Nanobody variants against a ribbon-helix-helix protein

The target was a ribbon-helix-helix domain-containing protein from Alphaproteobacteria.

Target sequence: MSGPSASSTVLKRSLTIRGHRTSISLEEPFWRELQAIASGRGLPLARLVADLDAHRADGTNLSSLLRIFVLEAALERAGTDPDAATRGGDAPPPLAD

Starting nanobody, numbered sequentially along the chain: ELQLVESGGGLVQAGGSLTVSCAASGFIFSLNHLGWSRQAPGKERELVAYIIGDTGSRYEDTVKGRFTISRDNAKNTLYLQMNSLKPEDTAMYYCARYSLLRLGLDYWGQGTQVTVSG

Here is the predicted structure of the unmutated complex.
Amino acid sequence: MSGPSASSTVLKRSLTIRGHRTSISLEEPFWRELQAIASGRGLPLARLVADLDAHRADGTNLSSLLRIFVLEAALERAGTDPDAATRGGDAPPPLAD
Amino acid sequence: ELQLVESGGGLVQAGGSLTVSCAASGFIFSLNHLGWSRQAPGKERELVAYIIGDTGSRYEDTVKGRFTISRDNAKNTLYLQMNSLKPEDTAMYYCARYSLLRLGLDYWGQGTQVTVSG
């Protein structure tokens, strides 16, 4: 059991997702990034998590899905996603208006 | 350029099995989420199954237990194994890229026809 102050410590928090209490365990940096993404989209954190949970693959742990989501969002934001550079022709079109 | 090329469709009797395949190029296959959609005549396209990386999959309720999605990263190929086929499964089947960030499909191929008789 890691100490409560370590940033690698898994923190368990409960959220109400579509009327049900759901327990989620993530390291603090992931909680922080999820909140930042939700805020940037104008959504409560619970709503962002609910939207992702609704599309969660069977057999995929919700915490794992959230970590993947945070990683992919961070990579897209930094412009370091090698696949984005490779698929330049399939990327969303440049600004249309 | 990104390409998704489906193959393996055909005519099969009800209760039978068929595997459709999708050859992918123009992107780093192993870094992408993938899925299958289908469109029956006169109906809207519907998501059939998708796979998140190499770890998890999700299926539309009417195919769960009968269909299996899988990927082979060494061959850049996505598969859909379809068992216990029903006439209602008749459709054009499309290989697609799934975006977790956008919670939906963002690119798809030309499709392969699956026809289930009987």

All structures were computer models, and the effects on binding were predicted from them, not measured.

The first mutant carried isoleucine in place of Leu100 and lysine in place of Leu103, both in the binder's CDR3, and predicted binding fell steeply. Leu100 had rested against the target's Leu65, Ile68 and Phe69, and Leu103 against its Asp51 and His55. The mutant could not be placed reliably, so poor packing by the reshaped or charged side chain was only a possible cause. The starting design remained the running best.

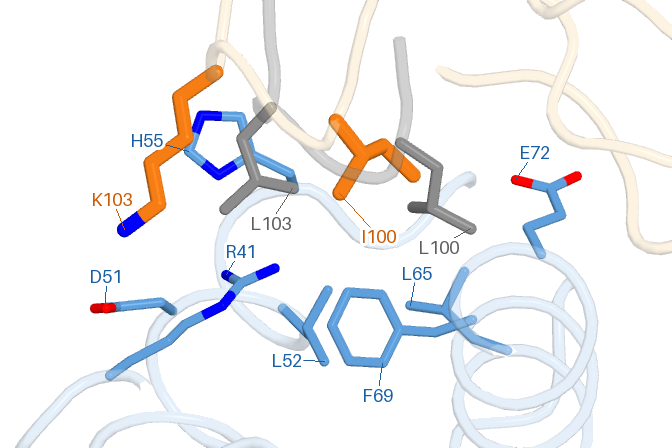
Isoleucine in place of Leu100 and lysine in place of Leu103, overlaid on the earlier pose, with old side chains gray, new ones orange and target residues, including His55 and Phe69, blue. Throughout, dashed lines are the polar contacts of just the one model drawn; the description keeps to bonds found in a majority of the models.

With arginine in place of Asn32, tyrosine in place of Arg97 and serine in place of Leu103, the binder was expected to hold far more loosely. Asn32 had lacked a steady partner, and Arg97 had lain near the like charge of target Arg87. No dependable pose emerged, but losing the leucine's packing may have outweighed any relief from repulsion.

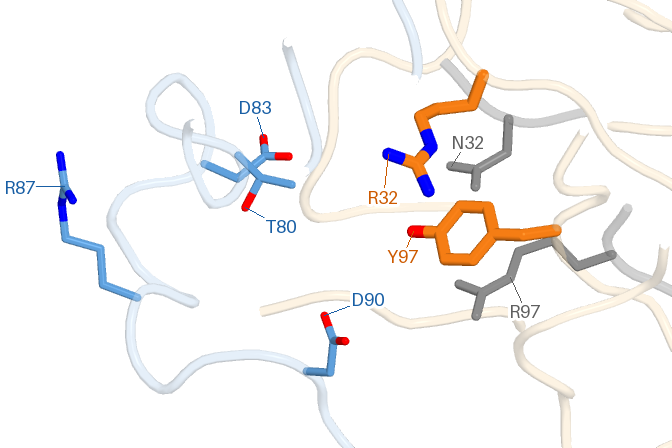
Tyrosine in place of Arg97 and arginine in place of Asn32, with target Asp83 and Arg87.

The predicted effect of glycine in place of Arg58, phenylalanine in place of Leu101 and threonine in place of Leu103 was strongly negative. Arg58, in CDR2, had hydrogen-bonded to the backbone of target Ala54 and Arg56, and Leu101 had lain along the target helix from Phe69 to Glu76. Glycine has no side chain to supply such bonds, though the uncertain pose left the blame unassigned.

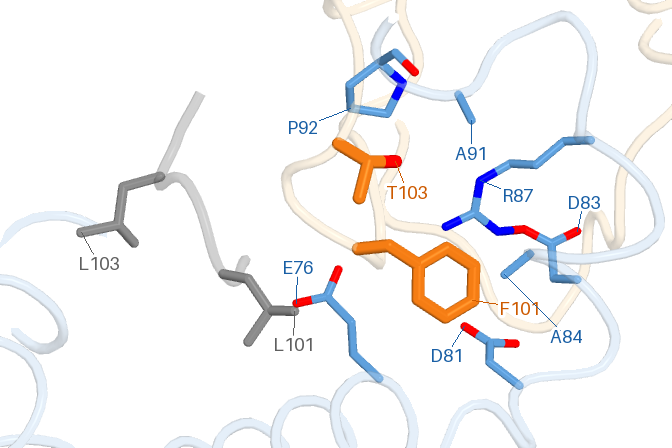
Phenylalanine in place of Leu101 and threonine in place of Leu103, overlaid on the earlier pose, with target Glu76 and Arg87.

With arginine in place of Ile28 and phenylalanine in place of both His33 and Tyr50, the modelled interaction was heavily disfavoured. The original residues had, respectively, touched target Asp83 and hydrogen-bonded to target Glu72 and the His55 backbone. The new contacts were unresolved, but a phenylalanine ring could have kept neither bond.

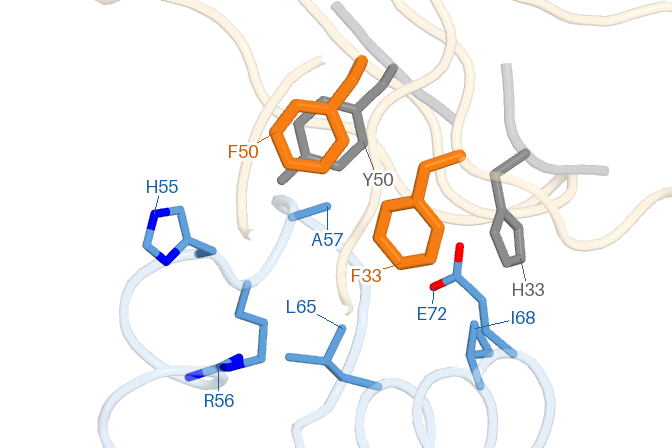
Phenylalanine in place of His33 and Tyr50, with target His55 and Glu72.

Phenylalanine in place of Leu34 and threonine in place of Ser57 moved predicted binding upward. Binder position 34 had no steady target contact with either residue, and position 57 kept its main-chain bond to the backbone of target Asp58. The pose shifted, however: the binder's Ile52 reached target Ile68, while its Ser99 and the backbone of its Leu100 gained hydrogen bonds to target Glu72. The pair may have acted indirectly, by repositioning the loops. This mutant became the running best.

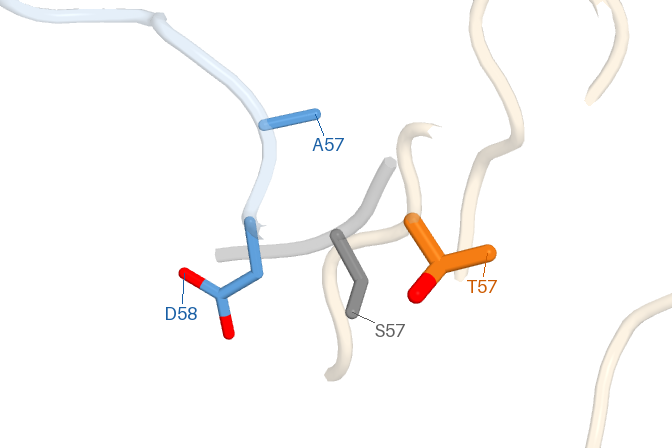
Threonine in place of Ser57, with target Ala57 and Asp58.

After it received glutamine in place of Asn32, asparagine in place of His33 and serine in place of Arg102, the binder was predicted to bind more tightly. In CDR1, position 32 still lacked a steady partner and position 33 still only grazed target Ile68 and Glu72. Arg102's salt bridge to target Glu76 disappeared, as did a bond from Leu101's backbone to target Glu72, while binder Ile52 gained packing against target Leu65. The contacts did not fully explain the gain, but the salt bridge was evidently dispensable here. All three changes joined the running best.

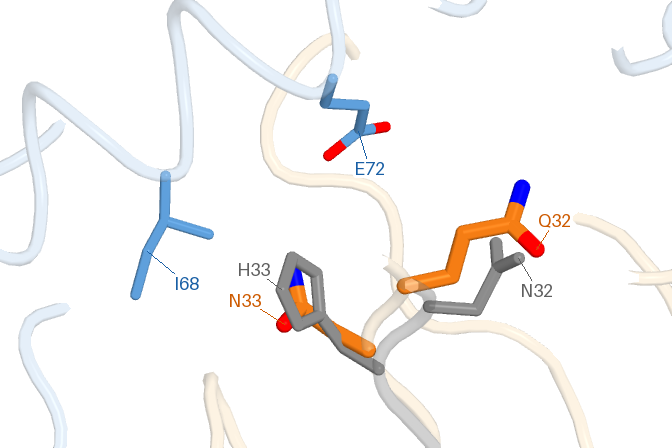
Asparagine in place of His33 and glutamine in place of Asn32, with target Ile68 and Glu72.

The computed effect of methionine in place of Leu31, tyrosine in place of Gly53 and leucine in place of Arg58 was sharply negative. Leu31 had met target Leu71 and Leu75, and Gly53 had skimmed target Ile68. With no trustworthy pose, the plausible costs were crowding by the tyrosine and the loss of arginine's bonds to the target backbone.

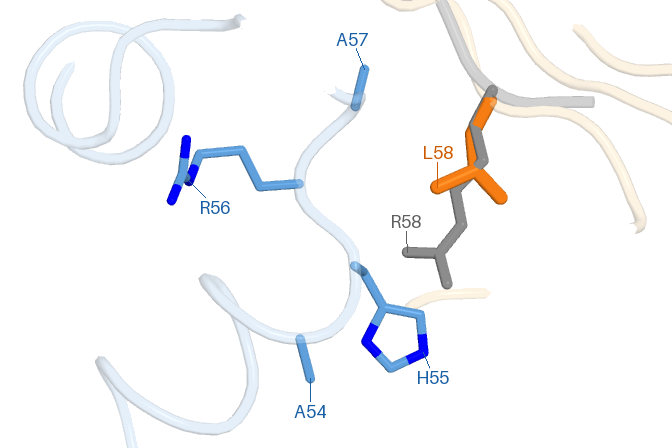
Leucine in place of Arg58, with target Ala54, Arg56 and Ala57.

In the mutant with tyrosine in place of Asn33 and valine in place of Ile52, binding was predicted to be strongly disfavoured. Ile52 had spanned target Ala57, Leu65 and Ile68. The shorter valine may have fallen short and the tyrosine may have crowded the same patch, but the modelled complex was too uncertain to tell.

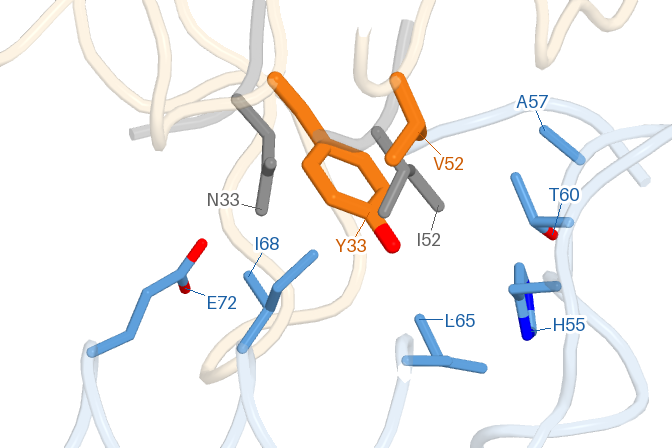
Valine in place of Ile52 and tyrosine in place of Asn33, with target Leu65, Ile68 and Glu72.

Tryptophan in place of Tyr50 and histidine in place of Ser99 sent predicted binding sharply downward. Tryptophan lost the bond to the backbone of target His55 and only brushed that residue and Ala57. Histidine exchanged serine's bond to target Glu72 for one to Glu76 and leaned on both glutamates, while binder Leu101 regained its backbone bond to Glu72. The new contacts apparently did not repay the loss of the hydroxyl groups' bonds.

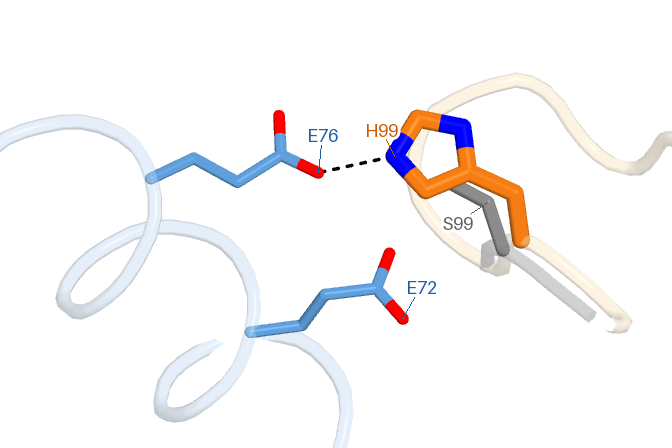
Histidine in place of Ser99, with target Glu72 and Glu76.

With leucine in place of Ile52, glycine in place of Thr55 and threonine in place of Leu105, the nanobody was expected to bind about as before. The new leucine kept target Ala57 and Ile68 but traded Leu65 for Thr60. Glycine gave up a faint contact with target Asp58, and binder position 105 stayed unengaged. Binder Asp54 gained a hydrogen bond to target Thr60 and packing against Thr60 and Ile68, perhaps balancing the losses. These changes were not carried forward.

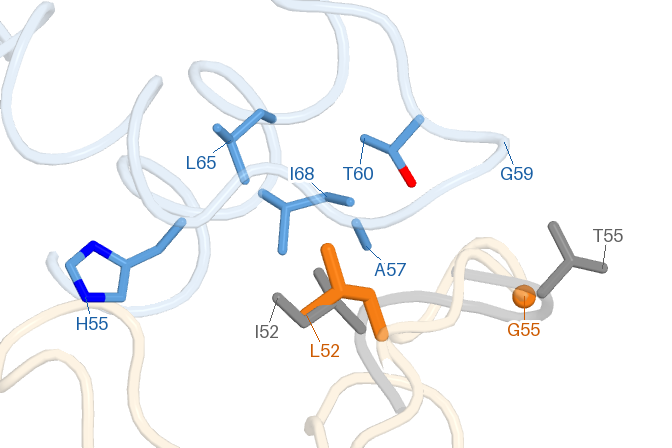
Leucine in place of Ile52 and glycine in place of Thr55, with target Ala57, Thr60 and Ile68.

The predicted effect of phenylalanine in place of Leu31 and glutamine in place of Asp106 was negative. The ring kept contact with target Leu75 but lost Leu71, while binder position 106 had no steady partner either way. Leucine's branched side chain may have fitted better between these neighbouring turns of the helix.

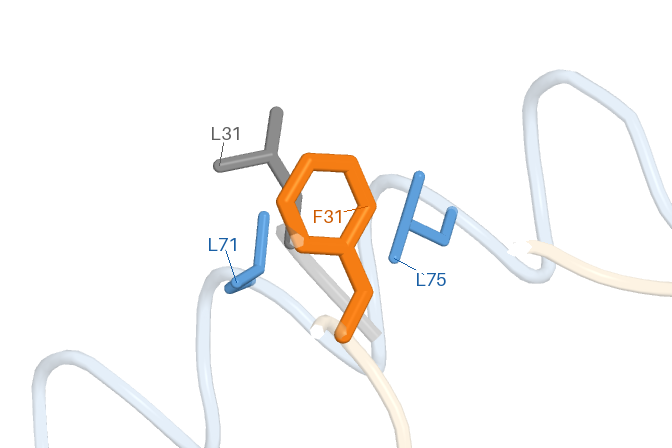
Phenylalanine in place of Leu31, with target Leu71 and Leu75.

With asparagine in place of Thr57 and valine in place of Leu103, the computed interaction was greatly disfavoured. The main-chain bond to target Asp58 survived, but valine reached only target His55 and no longer Asp51. Binder Leu31 also lost target Leu75. Leucine's extra length probably mattered, although the asparagine could have contributed.

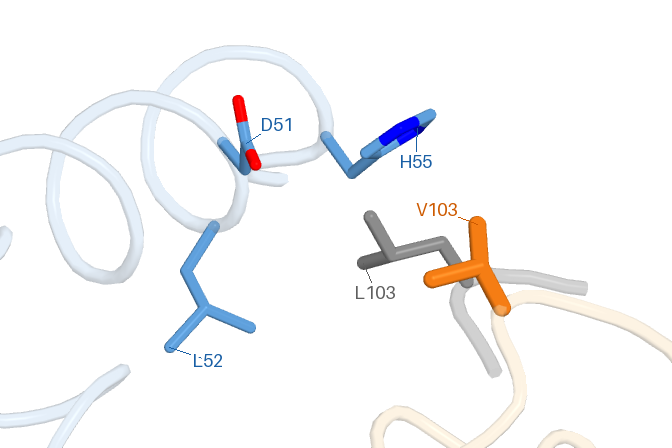
Valine in place of Leu103, with target Asp51, Leu52 and His55.

For leucine in place of Tyr50 and asparagine in place of Gly56, the direction of predicted binding was steeply downward. Leucine lacked the hydroxyl that had bonded to the backbone of target His55, and asparagine added bulk where glycine had lightly touched target Ala57, Asp58 and Thr60. No reliable pose was available to distinguish these explanations.

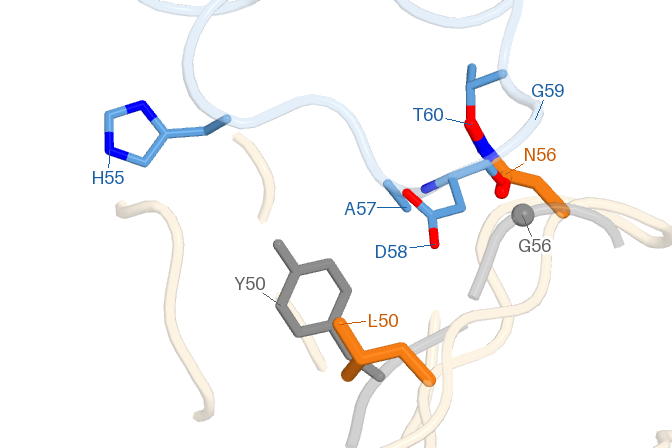
Asparagine in place of Gly56 and leucine in place of Tyr50, with target His55, Asp58 and Thr60.

Given leucine in place of both Gln32 and Phe34, and serine in place of Thr57, the binder was predicted to hold more loosely. Neither CDR1 position engaged the target steadily before or after, the backbone bond to target Asp58 persisted, and framework Trp108 gained contact with target Pro93. These contacts did not explain the decline, though it agreed with the earlier gain when Phe34 and Thr57 arrived together.

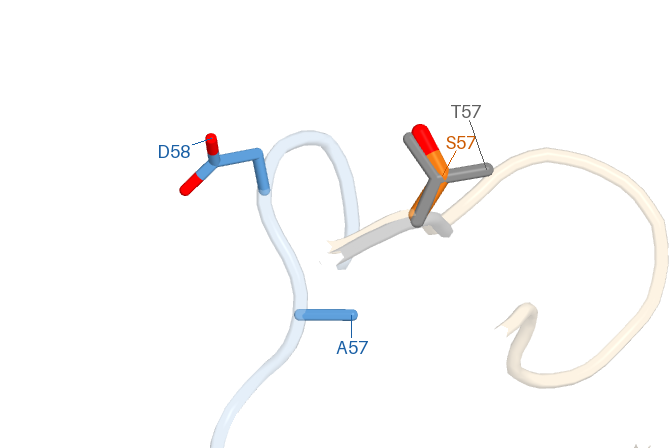
Serine in place of Thr57, with target Ala57 and Asp58.

Serine in place of Arg97, phenylalanine in place of Tyr98 and tryptophan in place of Leu100 had a large negative effect on predicted binding. Arg97 had by then no steady partner, and Tyr98 had only grazed target His55 and Glu72, but Leu100 had nestled among target Leu52, Leu65, Ile68 and Phe69. Tryptophan may have been too large for that hydrophobic site, although its placement was unresolved.

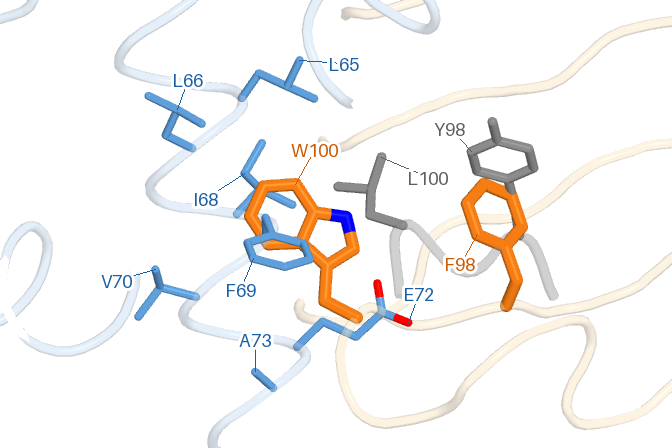
Tryptophan in place of Leu100 and phenylalanine in place of Tyr98, overlaid on the earlier pose, with target Leu65, Ile68 and Phe69.

With isoleucine in place of Thr57 and histidine in place of both Ser99 and Leu101, modelled binding was strongly disfavoured. Thr57 had bonded to target Asp58, Ser99 to target Glu72, and Leu101 had covered target Phe69, Glu72, Ala73 and Glu76. No convincing complex formed, possibly because the polar rings fitted poorly against this helix.

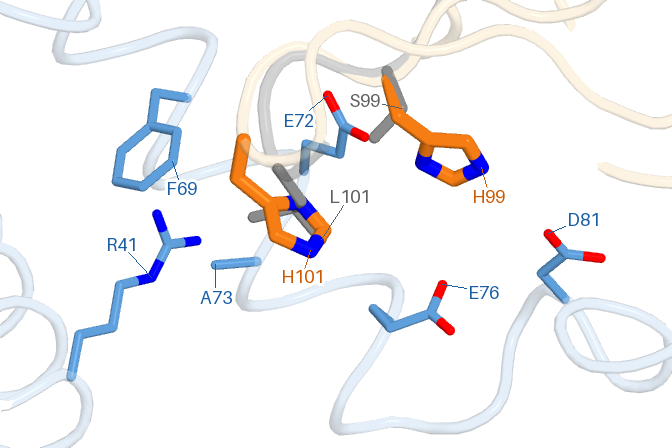
Histidine in place of Leu101 and Ser99, overlaid on the earlier pose, with target Phe69, Glu72 and Glu76.

After taking threonine in place of Ile52, glutamine in place of Leu103 and tryptophan in place of Asp106, the nanobody was expected to bind far more weakly. Asp106 had made no steady contact, whereas the other changes put polar groups where hydrocarbon had met target Leu65, Ile68 and His55. Lost hydrophobic packing was a reasonable inference, without a firm pose to confirm it.

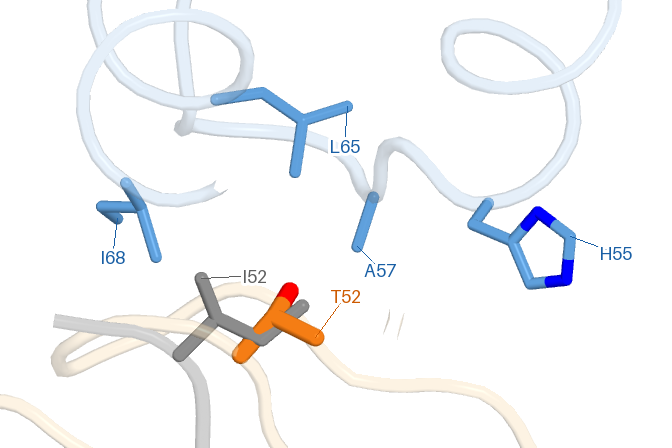
Threonine in place of Ile52, with target Ala57, Leu65 and Ile68.

The computed effect of glutamate in place of both Arg97 and Tyr107 was severely negative. Tyr107 had lain against target Gly88, while Arg97 had no stable partner on the target. Removing the ring and adding negative charge around binder Asp106 may have unsettled the base of CDR3, but the new contacts could not be established.

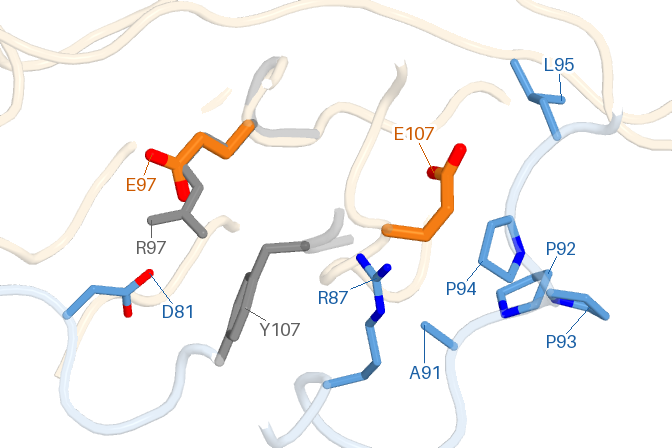
Glutamate in place of Tyr107 and Arg97, overlaid on the earlier pose, with target Asp81, Arg87 and Pro92.

The best design overall was the sixth mutant, carrying Gln32, Asn33, Phe34, Thr57 and Ser102. It was predicted to bind far better than the start, and its interface was modelled with moderate confidence.

Final sequence: ELQLVESGGGLVQAGGSLTVSCAASGFIFSLQNFGWSRQAPGKERELVAYIIGDTGTRYEDTVKGRFTISRDNAKNTLYLQMNSLKPEDTAMYYCARYSLLSLGLDYWGQGTQVTVSG

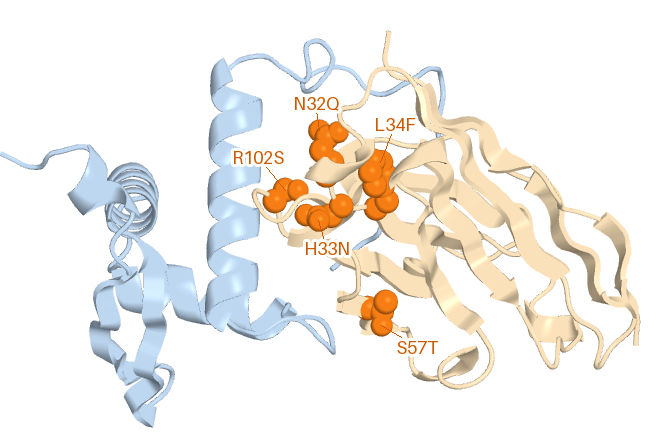
The final complex, with the target pale blue, the binder pale orange and the side chains that differ from the start as orange spheres.

The predictions favoured a binder that met the target's helices with medium-sized aliphatic side chains: Leu31, Leu100, Leu101, Leu103, and isoleucine or perhaps leucine at position 52. Around these, the binder's Tyr50 and Arg58 bonded to the target backbone, its Ser99 to target Glu72, and its main chain at position 57 to target Asp58. Its Arg45, Tyr107 and Trp108 lay against the target's tail. Phe34 with Thr57 was favoured as a pair, and Gln32, Asn33 and Ser102 as a group, even at the cost of a salt bridge.

Because every mutant combined changes, the needs of single positions remained inferences. On that footing, the predictions weighed against rings in place of the contacting leucines, shorter or polar residues at binder positions 52 and 103, added bulk at Gly53, Gly56 or Ser99, and any side chain unable to keep the hydrogen bonds of Tyr50 and Arg58.